# An antibody Fv against a Morganella morganii DUF551 domain-containing protein

Target sequence: MNTNMVRLRKDTAPGRPEFAADCRTRHRQKEMKMEWIKCSEKMPEDRSGVLLWDADIEEVISGHYSHKTQLFYHHGHLIENEITHWCMPPQPPDGG

Starting Fv, numbered sequentially along each chain: VH: EVKLHQSGAELVNPGASVKISCKAPGYDSKKFVIEWVKQRPGHGLEWIGEILPYFGETNYNEKFKDKATFTADTSSNTAYMQLSSLTSDDSAVYYCAKLALRYWGQGTTVTVSS VL: DIELTQSPSSMYASLGERVTITCKASQDISRSLNWFQQKPGKSPKTLIYHSKYLQDGVPSRFSGSGSGQDYSLIISSLEFEDMGIYYCLQFDSGSWTFGGGTKLELK

In silico complex, binder last:
Amino acid sequence: MNTNMVRLRKDTAPGRPEFAADCRTRHRQKEMKMEWIKCSEKMPEDRSGVLLWDADIEEVISGHYSHKTQLFYHHGHLIENEITHWCMPPQPPDGG
Amino acid sequence: EVKLHQSGAELVNPGASVKISCKAPGYDSKKFVIEWVKQRPGHGLEWIGEILPYFGETNYNEKFKDKATFTADTSSNTAYMQLSSLTSDDSAVYYCAKLALRYWGQGTTVTVSS
Amino acid sequence: DIELTQSPSSMYASLGERVTITCKASQDISRSLNWFQQKPGKSPKTLIYHSKYLQDGVPSRFSGSGSGQDYSLIISSLEFEDMGIYYCLQFDSGSWTFGGGTKLELK
């Protein structure tokens, strides 16, 4: 439906992006660390659910990227704050 | 500092329509969103919806989807909300706002005569 | 719609008193919550945004906290000018919704 982002003063430390989502490696069998990806280097796939670094409030928020508008959205609302990094969210916990 | 300037008070007949304006700089930005809010005495605050003027995209609260229509003119930096089929329940102060309601216009009082 | 339950609905407090107003959401809203003050005949004025950040120009006696479903606005030492009605707003998802308001009056 609709949600938006609020511009805030920064007072927190940055997080880390997660690994690239389309890569399957022979050595990735245990724990994977999240690695932040700079938006200046690569953007997420269209409308893929990702974690975002909101540089205006220095917090992690959820959202997606639109290739059509080249902007970030949270629950269908435009994010007006500056988004500088993204990562894939952690995989769901194992079935049990 | 963000300033939003709304059109003046309206006294209107039941069944008519009214169009409220909201002027602010920046409507030609892709990252600009205007929110609309209703306040009736004794009924608190209600979010009506929003418009992204650059794209012309709108999101409406379902309660107001048949009452309010949002438009914008980016060349004049003005957003509009039209209220249709007015009844006494539409008598209220209407606000525009931005940045998740961090900045508010001065309000436009609409009075529907009985 | 996400419901916001604001408490108390009204209160009296003395100058210098610590005042706490609460807002409880019907689900986790991820700190997407703002606090506003409204005086008679005026538009709302934003005090706190994104649950804890002070809007520019707002006195430091105002603060906000909370996460998940439970949020608070705190006035550390009440001043004469703080009288008015206080509202919370969630902007996390769905149609945005406001709390019912808290009328704060001086004794």
């Amino acid at each position: 439906m609709n949600t938006n982002m609020v511009r805030l003063r920064k007072d927190t430390a940055p997080g880390r992006p997660e690994f690239a989502a389309d890569c399957r490696t022979r050595h990735r069998q245990k724990e994977m660390k999240m690695e932040w990806i700079k938006c200046s280097e690569k953007m997420p796939e269209d409308r893929s659910g990702v974690l975002l670094w909101d540089a205006d409030i220095e917090e992690v928020i959820s959202g997606h990227y639109s290739h059509k508008t080249q902007l970030f959205y949270h629950h269908g609302h435009l994010i007006e704050n500056e988004i500088t990094h993204w990562c894939m969210p952690p995989q769901p916990p194992d079935g049990g | 500092e963000v300033k939003l300037h709304q059109s003046g008070a309206e006294l209107v007949n039941p069944g008519a329509s009214v169009k409220i304006s909201c002027k602010a700089p920046g409507y030609d930005s892709k990252k600009f969103v205007i929110e609309w809010v209703k306040q009736r005495p004794g009924h608190g605050l209600e979010w009506i919806g929003e418009i992204l003027p650059y794209f012309g995209e709108t999101n409406y609260n379902e309660k107001f989807k048949d009452k309010a229509t949002f438009t914008a003119d980016t060349s004049s930096n003005t957003a509009y909300m039209q209220l249709s089929s007015l009844t006494s329940d539409d008598s209220a102060v209407y606000y525009c706002a931005k940045l998740a309601l961090r900045y508010w216009g001065q309000g436009t009082t609409v009075t529907v005569s009985s | 719609d996400i419901e916001l339950t604001q408490s108390p609905s009204s209160m009296y407090a003395s100058l210098g008193e610590r005042v706490t107003i609460t807002c409880k959401a019907s689900q986790d809203i991820s700190r997407s919550l703002n606090w506003f003050q409204q005086k008679p005949g005026k538009s709302p004025k934003t005090l706190i945004y994104h649950s804890k950040y002070l809007q520019d120009g707002v006195p430091s006696r105002f603060s906000g906290s909370g996460s998940g479903q439970d949020y608070s606005l705190i006035i550390s030492s009440l001043e004469f000018e703080d009288m008015g009605i206080y509202y919370c707003l969630q902007f996390d998802s769905g149609s945005w919704t406001f709390g019912g308001g808290t009328k704060l009056e001086l004794k």

Every structure and every change in binding described here is a computed prediction, not a measurement.

## CDR-H1 and the light-chain loops

Problem: True or false: heavy Lys31Phe is predicted to weaken binding to the target.

Solution: True, and greatly. In CDR-H1, Lys31 rests against target Leu71 and Glu80 and hydrogen-bonds to the backbone of Glu80 and Asn81. Phenylalanine's ring cannot make those bonds, which may be why the variant has no reliable modelled pose. The starting design remains the baseline.

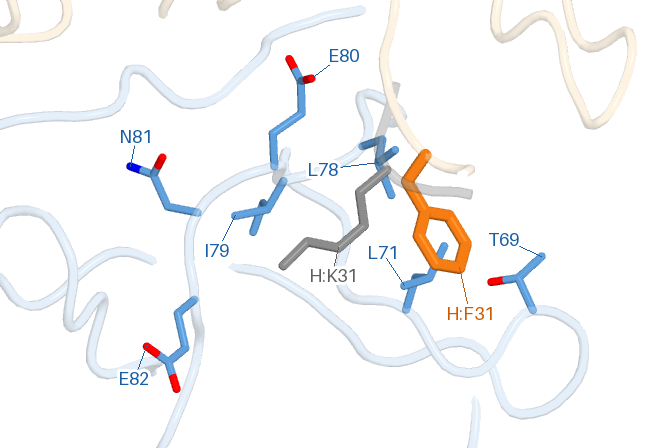
Heavy Lys31Phe, laid onto the earlier pose near target Leu71, Glu80 and Asn81, with the old side chain gray, the new one orange and target residues blue. The close-ups each come from a single predicted structure, whose polar contacts are dashed; the discussion ignores those that don't recur across predictions.

Problem: Could you assess whether light Ser30Glu makes a better or a worse binder?

Solution: A better predicted binder. Ser30 in CDR-L1 has no lasting contact, whereas the longer glutamate reaches a hydrogen bond with target Ser62. The pose shifts and heavy Glu50 stops packing against target His77, but the new bond plausibly outweighs that loss. This variant becomes the baseline.

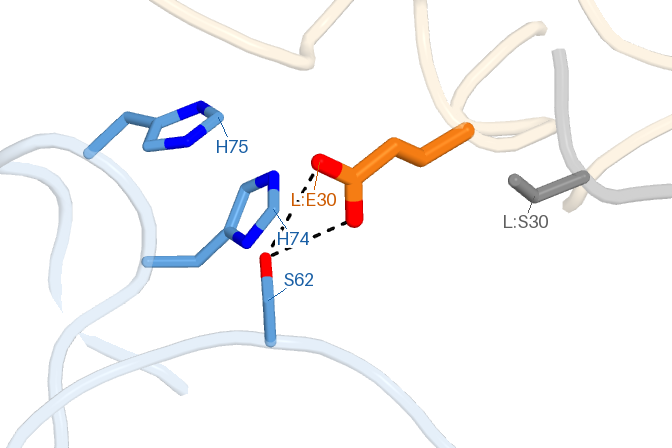
Light Ser30Glu beside target Ser62, His74 and His75.

Problem: State how heavy Val33Ala/light Leu54Ser alters the interaction.

Solution: The predicted interaction is greatly diminished, and no dependable pose emerges. Val33 in CDR-H1 packs against target Leu78 and Glu80, and its backbone bonds to Glu80. Leu54 in CDR-L2 has no steady contact. Shrinking Val33 could leave a gap at the interface, though the two substitutions cannot be separated. Neither is kept.

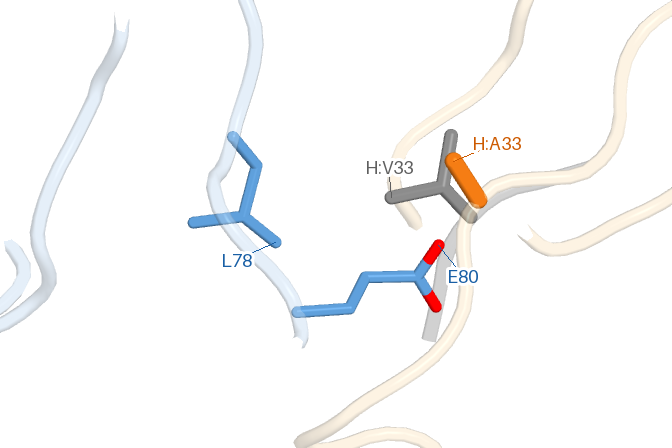
Heavy Val33Ala, laid onto the earlier pose by target Leu78 and Glu80.

Problem: True or false: light Arg31Gln/His50Val weakens predicted binding.

Solution: True, by a wide margin. Arg31 in CDR-L1 forms a salt bridge with target Glu59, and His50 in CDR-L2 lies against target Ile57. Glutamine gives up the charge and valine has less reach, so either could explain why the model finds no convincing pose. The baseline stands.

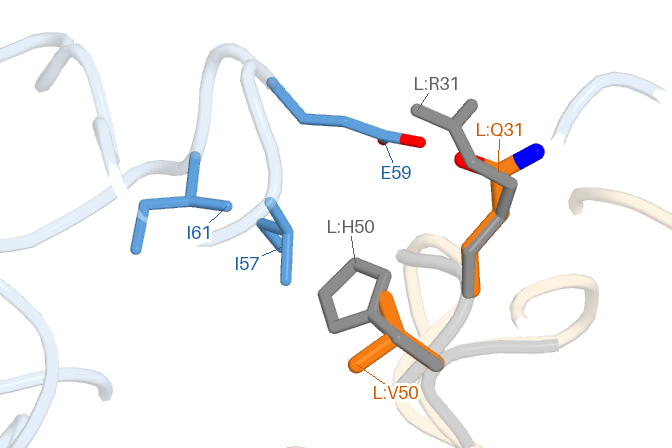
Light Arg31Gln/His50Val, laid onto the earlier pose near target Ile57, Glu59 and Ile61.

## CDR-L3, CDR-L2 and CDR-H3

Problem: Does light Ser93Val make a better or a worse binder?

Solution: A worse one, by prediction. Both serine and valine at this CDR-L3 position pack against target His75, so the contacts do not explain the loss. A branched, nonpolar side chain may suit this polar loop less well. Ser93 stays.

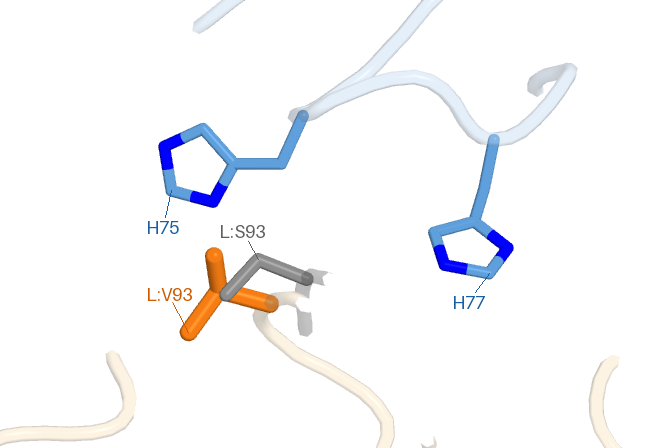
Light Ser93Val next to target His75 and His77.

Problem: State how light Tyr53Arg/Asp92Tyr alters the interaction.

Solution: The modelled interaction is diminished. In CDR-L2, arginine keeps Tyr53's hydrogen bond to the target Ile57 backbone and packs on that residue, but loses the bond and packing with Glu59. In CDR-L3, Asp92 bonds to target His74 and His75 through both backbone and side chain; tyrosine packs against both but bonds only to His75.

Heavy Lys98 gains a salt bridge to target Glu80, apparently too little to offset the lost hydrogen bonds. The pair is dropped.

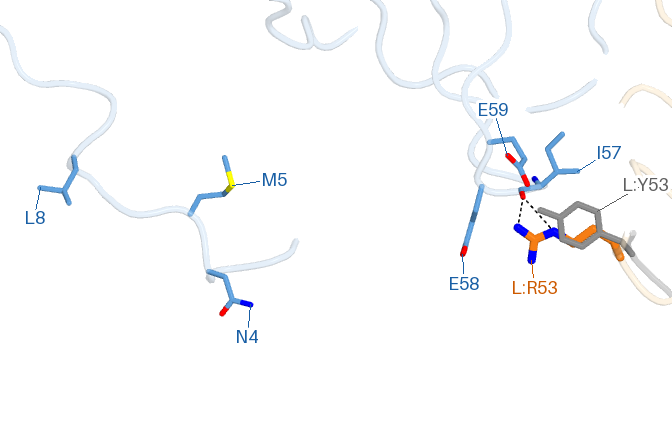
Light Tyr53Arg near target Ile57, Glu58 and Glu59.

Problem: True or false: heavy Leu99Phe is expected to make a weaker binder.

Solution: False; predicted binding barely shifts. Either residue at this CDR-H3 position packs against target Glu80 and bonds to it through the binder backbone. The salt bridge from heavy Lys98 to Glu80 appears again, yet neither it nor the larger ring brings a clear benefit. The baseline is unchanged.

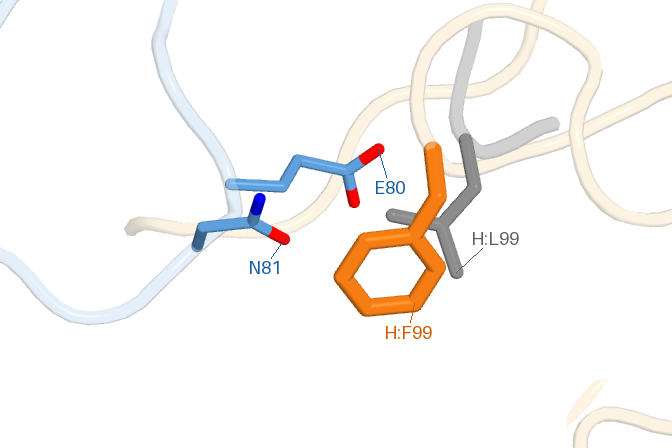
Heavy Leu99Phe beside target Glu80 and Asn81.

Problem: Could you judge whether heavy Leu99Asn/light Tyr53Met gives a better or a worse binder?

Solution: A better one in the model. Asn99 keeps the backbone bond to target Glu80 but gives up leucine's packing. Met53 packs against target Ile57, replacing tyrosine's contacts with Glu59 and the Ile57 backbone.

The contacts alone do not explain the gain. Asparagine may suit its polar surroundings, or methionine the nonpolar Ile57, but neither can be credited individually. Both enter the baseline.

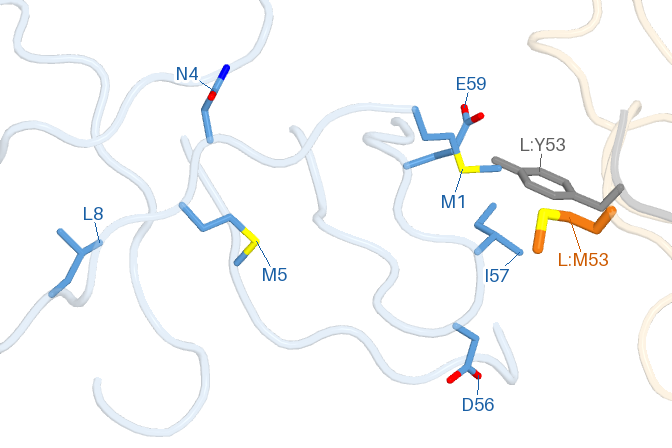
Light Tyr53Met near target Asp56, Ile57 and Glu59.

## The target's histidine loop and nearby acids

Problem: State how light Trp96Phe alters the interaction.

Solution: It leaves the predicted interaction essentially unaltered. Trp96 in CDR-L3 both packs against and hydrogen-bonds to target His77. Phenylalanine retains only the packing, while light Glu30 gains contact with target His74. This suggests the tryptophan's bond is dispensable when a ring remains. Trp96 is retained.

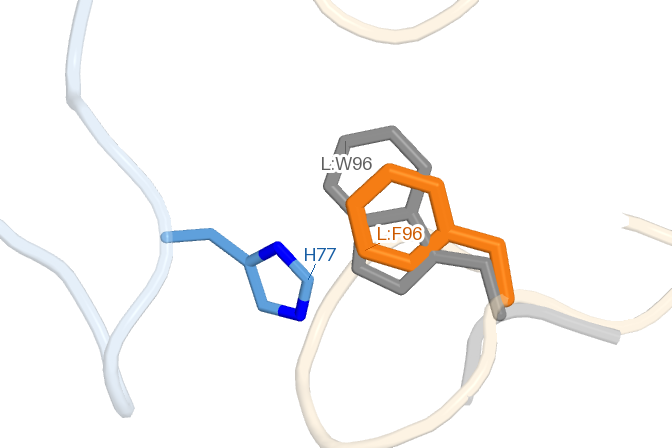
Light Trp96Phe against target His77.

Problem: True or false: heavy Ala100Arg lowers predicted affinity.

Solution: False; it stays about the same. Ala100 in CDR-H3 only grazes target Glu80, and arginine merely brushes Leu78, Ile79 and Glu80. No salt bridge forms, so a positive charge near an acid seems insufficient by itself. Ala100 stays.

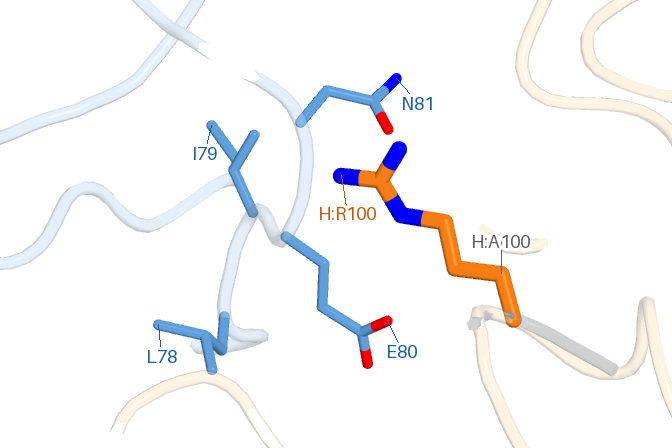
Heavy Ala100Arg near target Leu78, Ile79 and Glu80.

Problem: Is the light Gly94Ala variant a better or a worse binder?

Solution: Neither; it is predicted to be comparable. This CDR-L3 position bonds to target His77 through its backbone, which alanine does too. Neighbouring light Ser93 trades packing on target His75 for a backbone bond to His77, apparently an even exchange. The baseline keeps glycine.

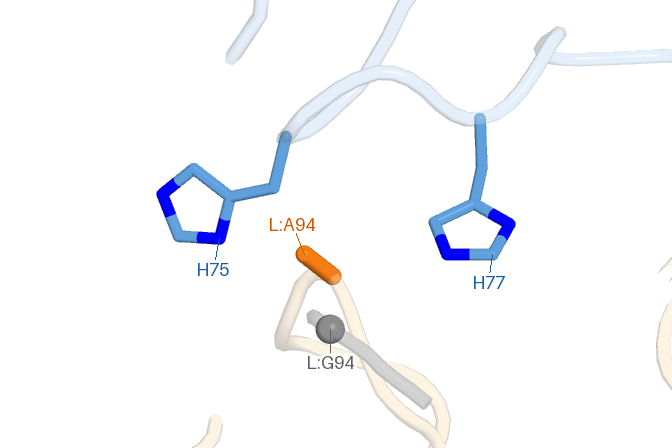
Light Gly94Ala beside target His75 and His77.

Problem: State how light Lys52Arg alters the interaction.

Solution: The computed interaction hardly changes. Lys52 in CDR-L2 forms a salt bridge with target Glu59. Arginine preserves it, adding packing on Glu59 and a hydrogen bond to the target Ile57 backbone. The shared charge may matter more than these extras. Lys52 remains.

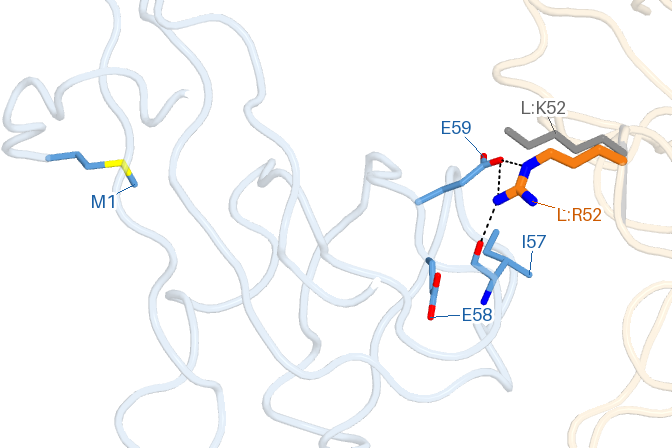
Light Lys52Arg near target Ile57, Glu58 and Glu59.

Problem: True or false: light Glu30Ser/Ser95Pro is predicted to make a weaker binder.

Solution: True, it becomes weaker. Restoring Ser30 removes the bond to target Ser62, consistent with glutamate's earlier benefit. Position 95 has no steady contact as serine or proline, but proline may reshape CDR-L3: light Gly94 and Trp96 lose their bonds to target His77, and light Ser93 switches from packing on His75 to hydrogen-bonding with it. Both substitutions could contribute, and neither is kept.

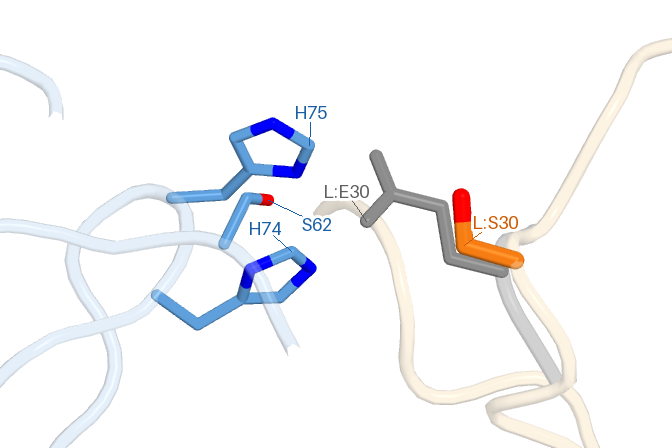
Light Glu30Ser by target Ser62, His74 and His75.

Problem: Could you assess whether light Asp92Ser/Trp96His yields a better or a worse binder?

Solution: A much worse predicted binder. Asp92's hydrogen bonds to target His74 and His75 give way to faint contact from serine. His96 still packs against target His77 but lacks tryptophan's bond, and the pose shifts. Since phenylalanine loses that same bond harmlessly, Asp92Ser is the likelier cause, although the smaller, more polar ring at 96 may also matter. The baseline holds.

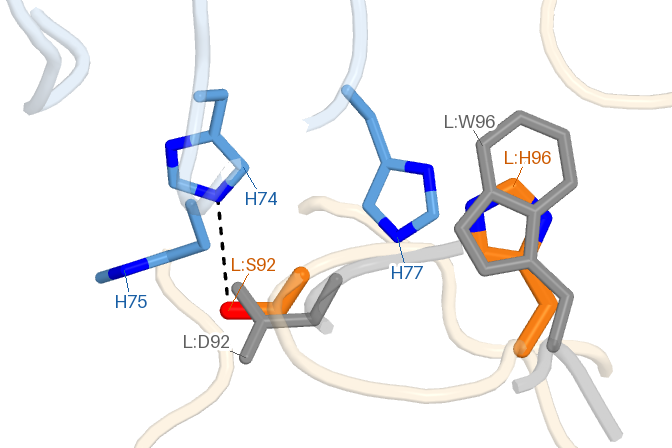
Light Asp92Ser/Trp96His facing target His74, His75 and His77.

## CDR-H1, CDR-H2 and CDR-L2

Problem: State how heavy Lys31Val/Phe32Met alters the interaction.

Solution: The predicted interaction is sharply diminished. Lys31's packing on target Leu71 and Glu80 disappears; in a shifted pose, valine instead meets target His67 and bonds through its backbone to Gln70. Phe32's faint contact with Glu80 is lost with methionine. As with Lys31Phe, a nonpolar replacement accompanies a large loss, though Phe32 might also support the loop's shape. Both are discarded.

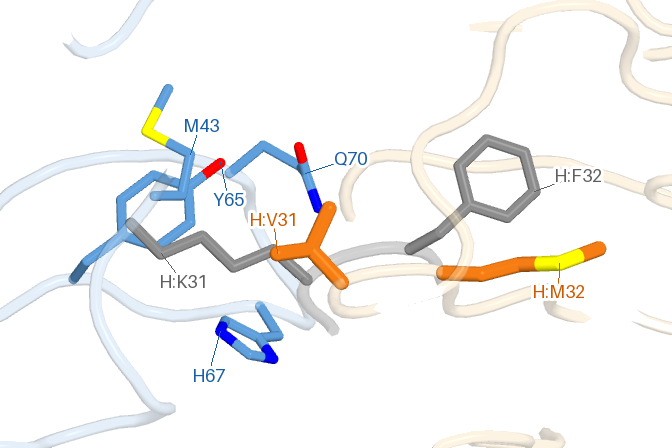
Heavy Lys31Val/Phe32Met, with the old binder laid onto the new pose near target Tyr65, His67 and Gln70.

Problem: True or false: heavy Glu50Leu weakens modelled binding.

Solution: True, severely. Glu50 in CDR-H2 hydrogen-bonds to target His77, which leucine scarcely reaches. The pose moves, heavy Trp47 loses its packing on His77, and light Asp92 loses its backbone bonds to target His74 and His75. The glutamate appears to position the histidine loop for both chains, and it stays.

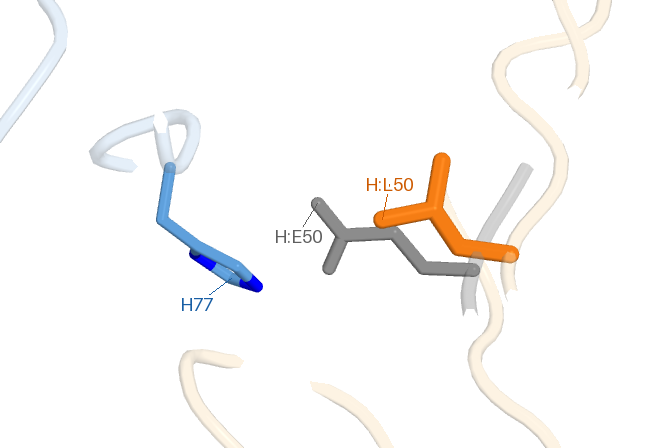
Heavy Glu50Leu beside target His77.

Problem: Does light Met53His give a better or a worse binder?

Solution: A better binder, as predicted. Methionine packs against target Ile57, while histidine packs against Glu59 and hydrogen-bonds to it. Heavy Asn99 also gains a bond to target Asn81. A compact polar ring plausibly suits Glu59, but tyrosine bonds there too, so that bond may not be the whole explanation. His53 joins the baseline.

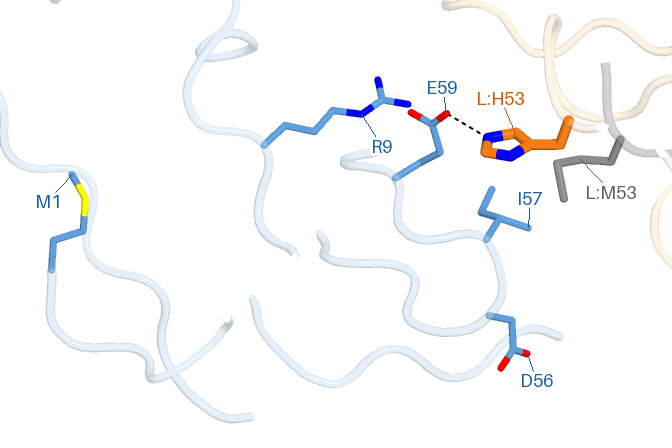
Light Met53His near target Asp56, Ile57 and Glu59.

Problem: State how heavy Leu52Phe/light Tyr49Arg alters the interaction.

Solution: The expected interaction is greatly diminished. Phenylalanine in CDR-H2 packs against target Leu78, as leucine does. Framework Tyr49 packs against target Ile57, whereas arginine only skims Ile57 and Asn81. Heavy Asn99 gains packing on target Glu80, but heavy Val33 loses its backbone bond to Glu80 and light His53 loses hold of target Glu59. Crowding from the new ring or loss of tyrosine's flat surface could be responsible. Neither substitution is kept.

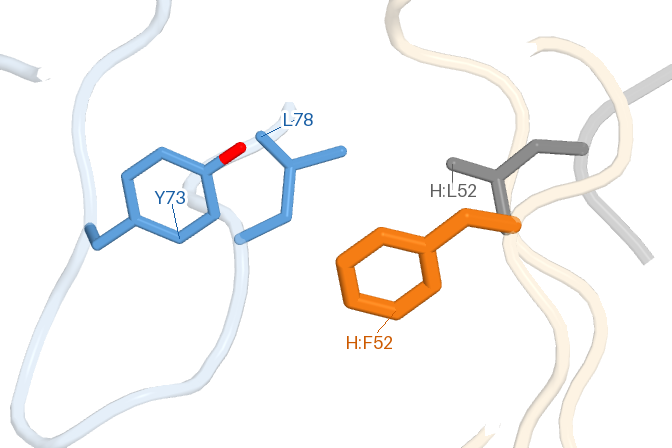
Heavy Leu52Phe near target Tyr73 and Leu78.

## What the target wants

The best design carries heavy Leu99Asn and light Ser30Glu/Tyr53His. It is predicted to bind far better than the starting design, with a confidently modelled interface.

Final sequence: VH: EVKLHQSGAELVNPGASVKISCKAPGYDSKKFVIEWVKQRPGHGLEWIGEILPYFGETNYNEKFKDKATFTADTSSNTAYMQLSSLTSDDSAVYYCAKNALRYWGQGTTVTVSS VL: DIELTQSPSSMYASLGERVTITCKASQDIERSLNWFQQKPGKSPKTLIYHSKHLQDGVPSRFSGSGSGQDYSLIISSLEFEDMGIYYCLQFDSGSWTFGGGTKLELK

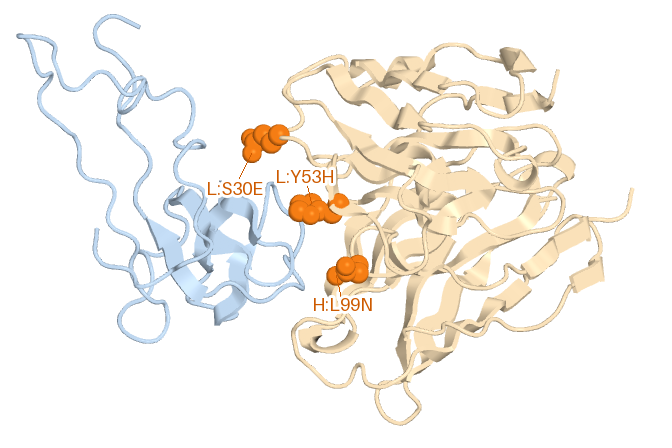
The final complex, with the target pale blue, the binder pale orange and side chains that differ from the start as orange spheres.

The predictions favor polar partners for the target's histidine loop: heavy Glu50 for His77 and, on evidence from paired substitutions, light Asp92 for His74 and His75. They also favor serine over valine at light 93 and accept tryptophan or phenylalanine at light 96.

On the neighbouring strand, the preferred design reaches target Ser62 with light Glu30 and surrounds target Glu59 with light Arg31, His53 and a positive residue at 52. Light Tyr49 and His50 cover target Ile57.

On the heavy-chain side, the predictions favor keeping Lys31 against target Leu71 and Glu80, and the moderately sized nonpolar Val33 and Leu52 against Leu78. Heavy Lys98 and Asn99 supply polar contacts to target Glu80 and Asn81.

They disfavor nonpolar replacements for heavy Lys31 or Glu50 and, less certainly, changes that strip away light Asp92's bonds or Arg31's charge. Extra bulk or charge in CDR-H3 brings no clear predicted gain by itself.